# A nanobody against a DUF1844 domain-containing protein

The surface that this nanobody covers on its target, a bacterial DUF1844 domain-containing protein, has two parts: a helical face that mixes small hydroxyl side chains with hydrophobic ones, and an adjoining loop that presents a proline and a leucine. All structures and binding outcomes described here are computed rather than measured.

Target sequence: MAGCHKGDCGLSFGGAFMEEEQEDNPNYQFMSLVYSLSQTAMMQLGKITNPLTGKMERNIVQAKATIDMMEMLKEKTKGNLTRTEEKMILTNLSNLYLNYSDEVNKEPAQPDKPGSEKQEEKK

Starting nanobody: QVKLEESGGGSVQTGGSLRLTCAASGRTFSLYFMGWFRQAPGKEREFVSGILLLVGTIGYADSVKGRFTISRDNAKNTVDLQMNSLKPEDTAIYYCAASDFFPKKVLPENIQYWGQGTQVTVSS

Computed backbone of the complex, before any changes:
Amino acid sequence: MAGCHKGDCGLSFGGAFMEEEQEDNPNYQFMSLVYSLSQTAMMQLGKITNPLTGKMERNIVQAKATIDMMEMLKEKTKGNLTRTEEKMILTNLSNLYLNYSDEVNKEPAQPDKPGSEKQEEKK
Amino acid sequence: QVKLEESGGGSVQTGGSLRLTCAASGRTFSLYFMGWFRQAPGKEREFVSGILLLVGTIGYADSVKGRFTISRDNAKNTVDLQMNSLKPEDTAIYYCAASDFFPKKVLPENIQYWGQGTQVTVSS
């Protein structure tokens, strides 16, 4: 996770590797929201610890709801994002879909799982 | 800037209940965390309970799990801590805490905003 921590994200995009292709300045509130939703979903998937307790906790149903919220955000902002913002939300959603699929495939089949589950593809 | 004001502290006998309220004012729409810490005499300030405000994730310290319930009211910008089955070891100054970023770990040194604290005393 190339996390954009509050202290590391200044006014410019912070990675030295990204400066060669500097995009227009992204809205930092948007970037912070995408980051926070991504971290929340990863926590709910049990991929990172709950920062409140320091423990790994899983809630796949809540993780799906958080991912759906990011999907809604992508749809509602369509056509209104800078290139950097669009790359971030798309990359984070792609990563969340992969991790969600990994976690669902670890569980026994859930009775109410939406739709038919296609078997996992490689990443 | 955010200001936090606690209320509801006081004295109660073992087994009793108290409800603490933290009212936030100022730029509260940017908060990602609100919660409670406590400090007993001679001890370090420790996490009690908190809410990650983005999607409402709640956490509790092991010592209070099952006895304390945290809740929020977005319309009032308040966070309440319902404390049931109180024990003498719950005696402490309780502090409301808040931050405007998603924390990797909720520790006292990572908290941006603190309330003044409210005393909770649980007698035998």

Residues are numbered sequentially along each chain, not by an antibody scheme. Initially, binder Tyr32, Leu54, Val55, Thr57 and Phe102 line the target helix from Ser36 to Met43, while binder Phe33, Phe47, Leu52 and Val106 surround target Leu52 in the loop. Each step makes swaps in the template, the best design up to that point.

## F33I and K105R

Binder Phe33 in CDR1 rests against target Leu52, and binder Lys105 in CDR3 grazes target Pro51. With these swaps, predicted binding improves, and both enter the template.

Ile33 makes only light contact with target Leu52, but Arg105 hydrogen-bonds to the backbone of target Pro51 and Leu52 and lies against Thr53 and Gly54. Arginine's several donors plausibly suit exposed loop carbonyls, although neither swap is tested alone.

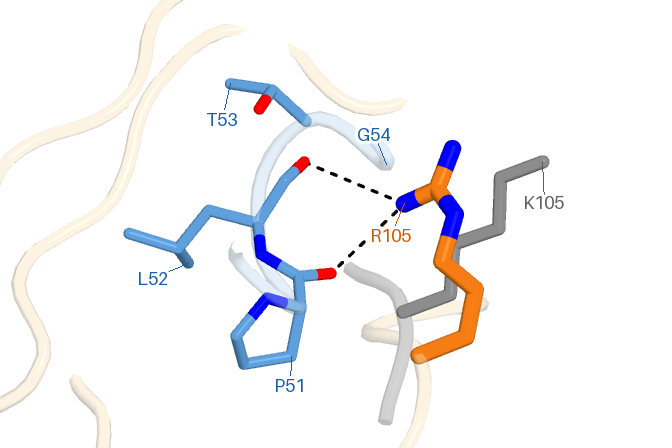
K105R, with the old side chain gray, the new one orange, and target Pro51, Leu52, Thr53 and Gly54 blue. The close-ups each come from a single predicted structure, whose polar contacts are dashed; the discussion ignores those that don't recur across predictions.

## Y32M and R105G

Binder Tyr32 in CDR1 touches target Ser36 and hydrogen-bonds to the Leu33 backbone, while binder Arg105 holds the loop. The variant's predicted binding is weaker than the template's.

Met32 meets target Leu33 and Ser36 without the hydrogen bond. Gly105 only brushes the loop, and binder Val106 loses its backbone bond to target Pro51. Lost polar contacts at either site may be responsible.

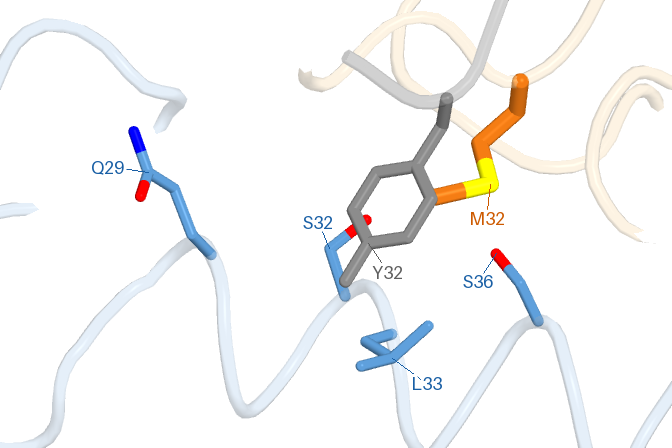
Y32M beside target Gln29, Ser32, Leu33 and Ser36.

## T57A and F102N

Binder Thr57 in CDR2 contacts target Met43, and binder Phe102 in CDR3 covers target Ser36, Gln39 and Pro51. The change seems to hurt predicted binding greatly.

Ala57 only skims target Met43 and Leu52, and Asn102 only skims target Tyr35 and Pro51. Both smaller residues apparently give up packing with nothing gained in return.

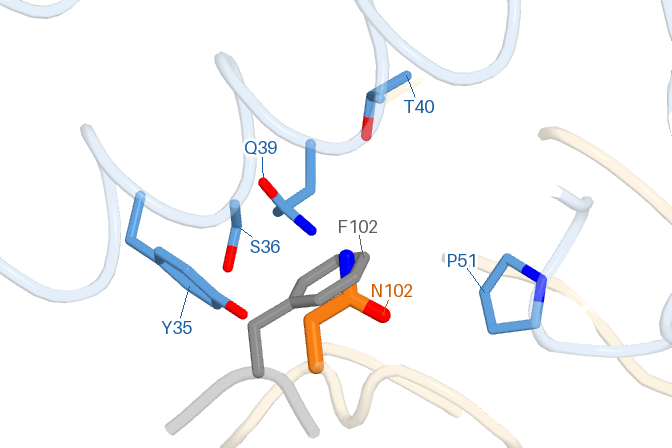
F102N among target Tyr35, Ser36, Gln39, Thr40 and Pro51.

## G50Y and R105F

Binder Gly50 in CDR2 lies at the edge of target Leu52, and binder Arg105 bonds to the loop backbone. In the modelled complex, this variant binds far less favorably than the template.

No reliable placement emerges, so new contacts cannot be assigned. Phenylalanine lacks arginine's donors, and tyrosine might crowd target Leu52, but both explanations are conjecture.

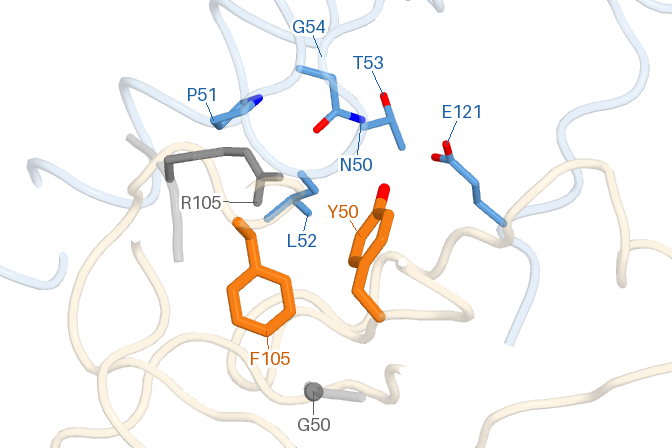
R105F and G50Y with the target loop from Asn50 to Gly54.

## F102L and I111M

Binder Phe102 spans target Ser36, Gln39 and Pro51, whereas binder Ile111, also in CDR3, has no lasting target contact. The prediction for this pair is an improvement on the template, and both swaps are carried forward.

Leu102 keeps those partners, reaches target Thr40 and hydrogen-bonds through its backbone to target Ser36; Met111 stays off the interface. Binder Tyr32 trades its bond to the target Leu33 backbone for one to that of Ser36 and gains contact with Leu37, while binder Ser30 meets target Gln29. The more compact leucine may let the binder settle against the helix, though an indirect effect of Met111 remains possible.

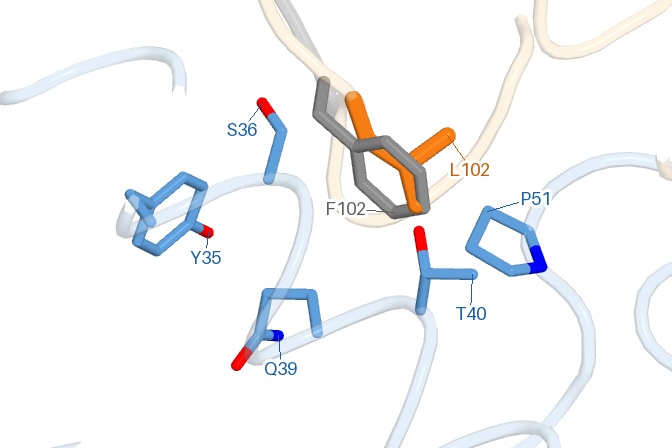
F102L beside target Tyr35, Ser36, Gln39, Thr40 and Pro51.

## Y32R and L54M

Binder Tyr32 now nestles against target Leu33, Ser36 and Leu37, hydrogen-bonding to Thr40 and the Ser36 backbone. Binder Leu54 in CDR2 touches target Met69. The complex bearing these swaps is expected to be much looser than the template's.

Arg32 makes only a hydrogen bond to target Ser36, Met54 lies on target Leu33, Ser36 and Leu37, and binder Leu102 loses its hold on target Ser36. A charged, flexible chain is probably a poor substitute for a ring on this partly hydrophobic patch.

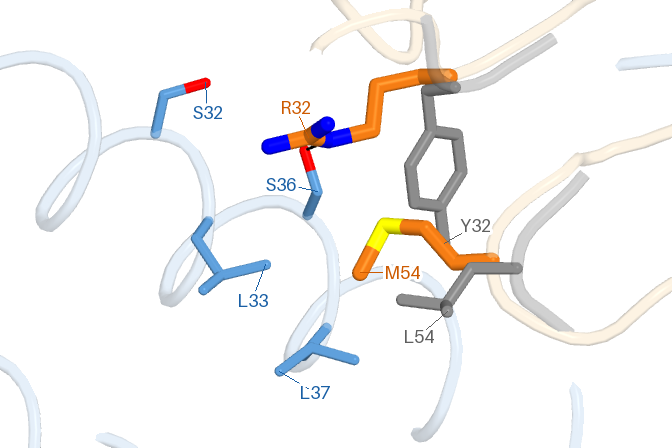
Y32R and L54M near target Ser32, Leu33, Ser36 and Leu37, with the old binder laid onto the new pose.

## Y32F and L102N

Binder Tyr32 bonds to target Ser36 and Thr40, and binder Leu102 contacts target Ser36, Gln39, Thr40 and Pro51. With these swaps, predicted binding roughly holds, and the template is retained.

The binder shifts. Phe32 meets target Ser36, Gln39 and Met43, while Asn102 hydrogen-bonds to target Gln39 and, through its backbone, to Tyr35. These contacts may offset losses that include the salt bridge from binder Asp62 to target Lys55. Asparagine found no such bonds alongside T57A, so its effect seems to depend on context.

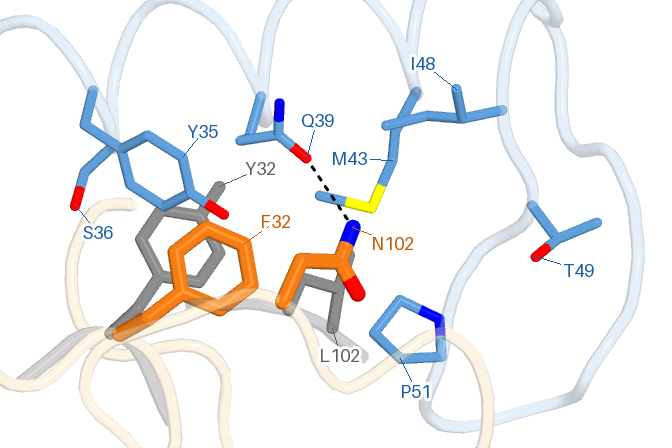
L102N and Y32F near target Tyr35, Ser36, Gln39, Met43 and Pro51, with the old binder superposed on the new pose.

## R105D and V106L

In this template, binder Arg105 leans on target Gly54. Its neighbor Val106 touches target Pro51 and Leu52 and shares a backbone hydrogen bond with Pro51. The variant's computed binding is far weaker than the template's.

Leu106 keeps the packing but not the bond, Asp105 scarcely reaches target Pro51, and the pose shifts. Aspartate's side chain cannot donate to loop carbonyls, and the longer leucine may push the backbones apart.

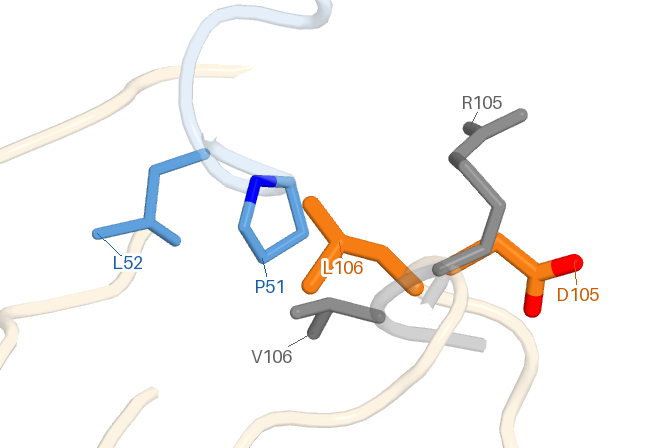
V106L and R105D at target Pro51 and Leu52, with the old binder overlaid on the new pose.

## R27K and Q112R

Binder Arg27 in CDR1 hydrogen-bonds to target Gln29, and binder Gln112 in CDR3 grazes target Tyr28. The change appears to hurt modelled binding severely.

Neither new residue keeps a steady contact. The binder moves, separating its Ser30 from target Gln29 and breaking the bond from its Tyr32 to target Ser36. These peripheral positions may help set the orientation, though their own few contacts hardly explain so large a loss.

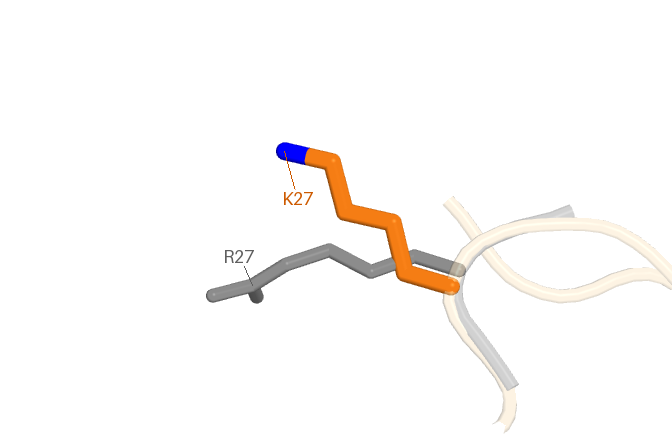
R27K, with the old binder laid onto the new pose and no target residue close enough to draw.

## F29S and K104P

Binder Phe29 in CDR1 and Lys104 in CDR3 lightly touch target Gln29 and Pro51, respectively. In the modelled complex, the variant binds more favorably than the template, and it becomes the new template.

Ser29 has no steady contact and Pro104 remains marginal, but binder Arg105 regains a hydrogen bond to the target Leu52 backbone. Proline might stiffen CDR3 in a useful shape; the swapped residues' own contacts do not explain the gain.

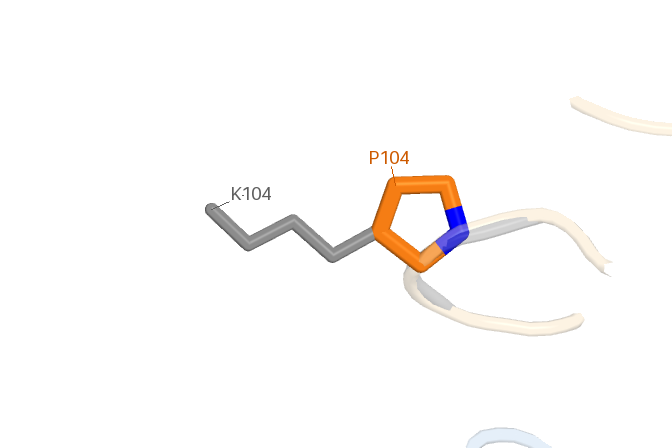
K104P, with the old binder superposed on the new pose and no target residue near enough to show.

## Y32F and I58T

Binder Tyr32 sits against target Leu33, Ser36 and Leu37 and bonds to Ser36 and Thr40. Binder Ile58 in CDR2 skims target Leu52. The resulting complex is predicted to be looser than the template's.

Phe32 preserves the packing but loses the hydrogen bonds, while Thr58 only brushes target Asn50 and Leu52. The missing hydroxyl is a likely cause, here without the compensating contacts seen when Y32F accompanies L102N.

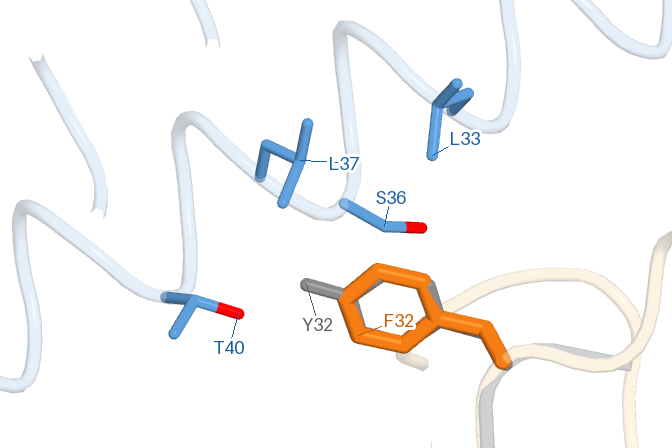
Y32F against target Leu33, Ser36, Leu37 and Thr40.

## Y32I and L102S

Binder Tyr32 and Leu102 both bond to target Ser36, and together they cover the helix from Leu33 to Thr40, as well as Pro51. With these swaps, predicted binding worsens sharply.

Ile32 touches only target Ser36, and Ser102 hardly reaches target Pro51. Shrinking both residues probably removes more than binder Leu54 recovers through new contacts with target Leu33 and Leu37.

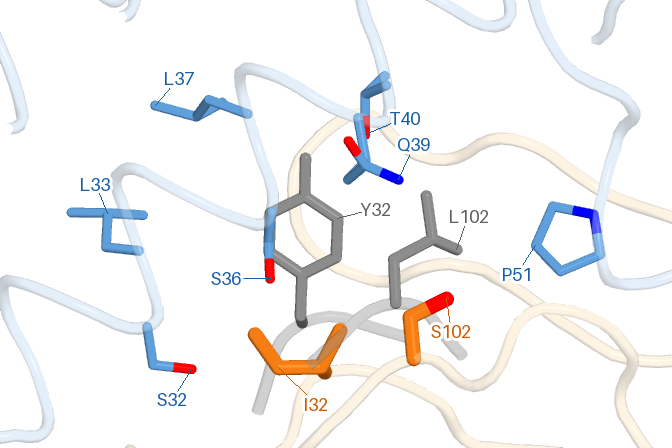
Y32I and L102S with target Leu33, Ser36, Leu37, Gln39, Thr40 and Pro51.

## I33H and L107P

Binder Ile33 now rests on target Leu52, while binder Leu107 in CDR3 has no persistent target contact. The variant's predicted binding is much weaker than the template's.

The binder cannot be placed with confidence. Histidine may be too polar for a site that accepts phenylalanine and isoleucine, or proline may distort CDR3 next to binder Val106.

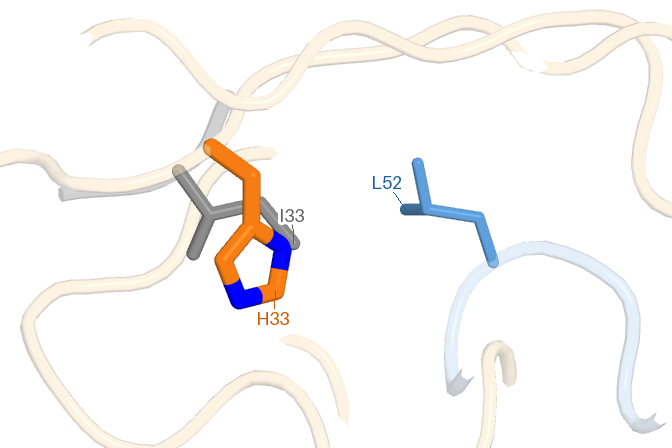
I33H beside target Leu52.

## L102A and R105K

Binder Leu102 contacts target Ser36, Gln39 and Pro51, and binder Arg105 bonds to the backbone of target Pro51, Leu52 and Thr53. The change seems to hurt predicted binding.

In a shifted pose, Ala102 offers only a bond from its backbone to target Tyr35, and Lys105 merely grazes target Pro51, as in the starting design. Positive charge alone apparently cannot reproduce arginine's contacts, though the lost leucine packing may matter as well.

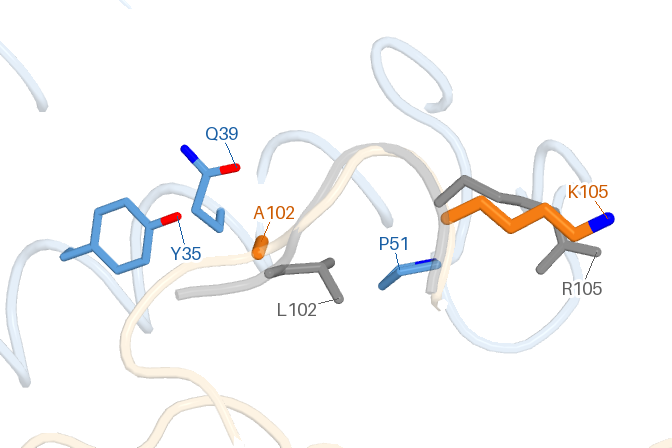
L102A and R105K near target Tyr35, Gln39 and Pro51, with the old binder overlaid on the new pose.

## F101W and L102V

Binder Phe101 in CDR3 skirts target Tyr28, Ser32 and Ser36, and binder Leu102 bridges helix and loop. In the modelled complex, this variant binds far less favorably than the template.

Trp101 finds no steady contact, Val102 retains only target Pro51, and binder Tyr32 loses its bonds to target Ser36 and Thr40. Valine may be too short to span the site, or tryptophan's bulk may unsettle CDR3.

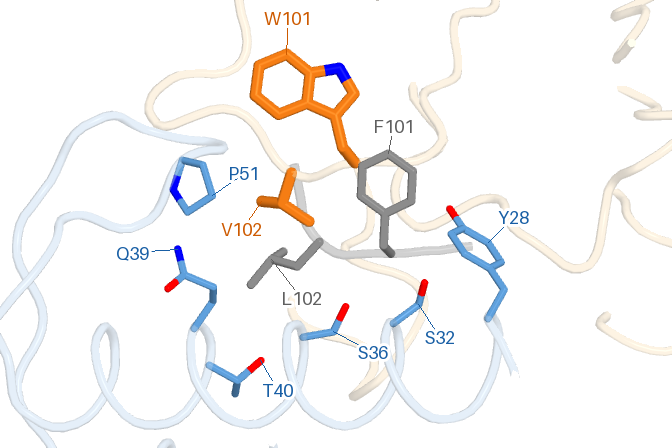
L102V and F101W with target Tyr28, Ser32, Ser36, Gln39, Thr40 and Pro51.

## The design with F29S, F33I, F102L, K104P, K105R and I111M

The best design overall carries these six swaps. It is predicted to bind far better than the starting nanobody, and its interface is modelled with confidence.

Final sequence: QVKLEESGGGSVQTGGSLRLTCAASGRTSSLYIMGWFRQAPGKEREFVSGILLLVGTIGYADSVKGRFTISRDNAKNTVDLQMNSLKPEDTAIYYCAASDFLPPRVLPENMQYWGQGTQVTVSS

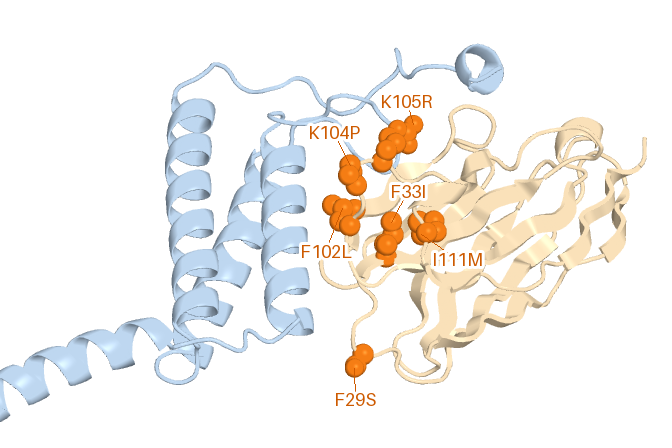
The final complex, with the target pale blue, the binder pale orange, and side chains that differ from the start as orange spheres.

## What the target asks of a binder

On the helix, the predictions favor tyrosine at binder position 32, with a ring for target Leu33 and Leu37 and a hydroxyl for hydrogen bonding near Ser36 and Thr40. At position 102 they favor leucine, which links target Ser36 and Gln39 to Pro51. Binder Arg27 and Ser30 appear worth keeping near target Gln29, and binder Leu54, Val55 and Thr57 extend the contact to target Met69, Thr40, Met43 and Gln44.

At the loop, they favor arginine at binder position 105 to bond with the target backbone, valine at 106 to pair backbones with target Pro51, and hydrophobic residues at 33, 47 and 52 around target Leu52. Binder Asp62 adds a salt bridge to target Lys55.

The predictions disfavor non-aromatic residues at 32, every tested replacement for Arg105, and small residues at 102, except asparagine in one shifted pose. Bulk at 50, histidine at 33 and proline at 107 are also suspect. Because every step pairs two swaps, each of these single-position preferences remains an inference.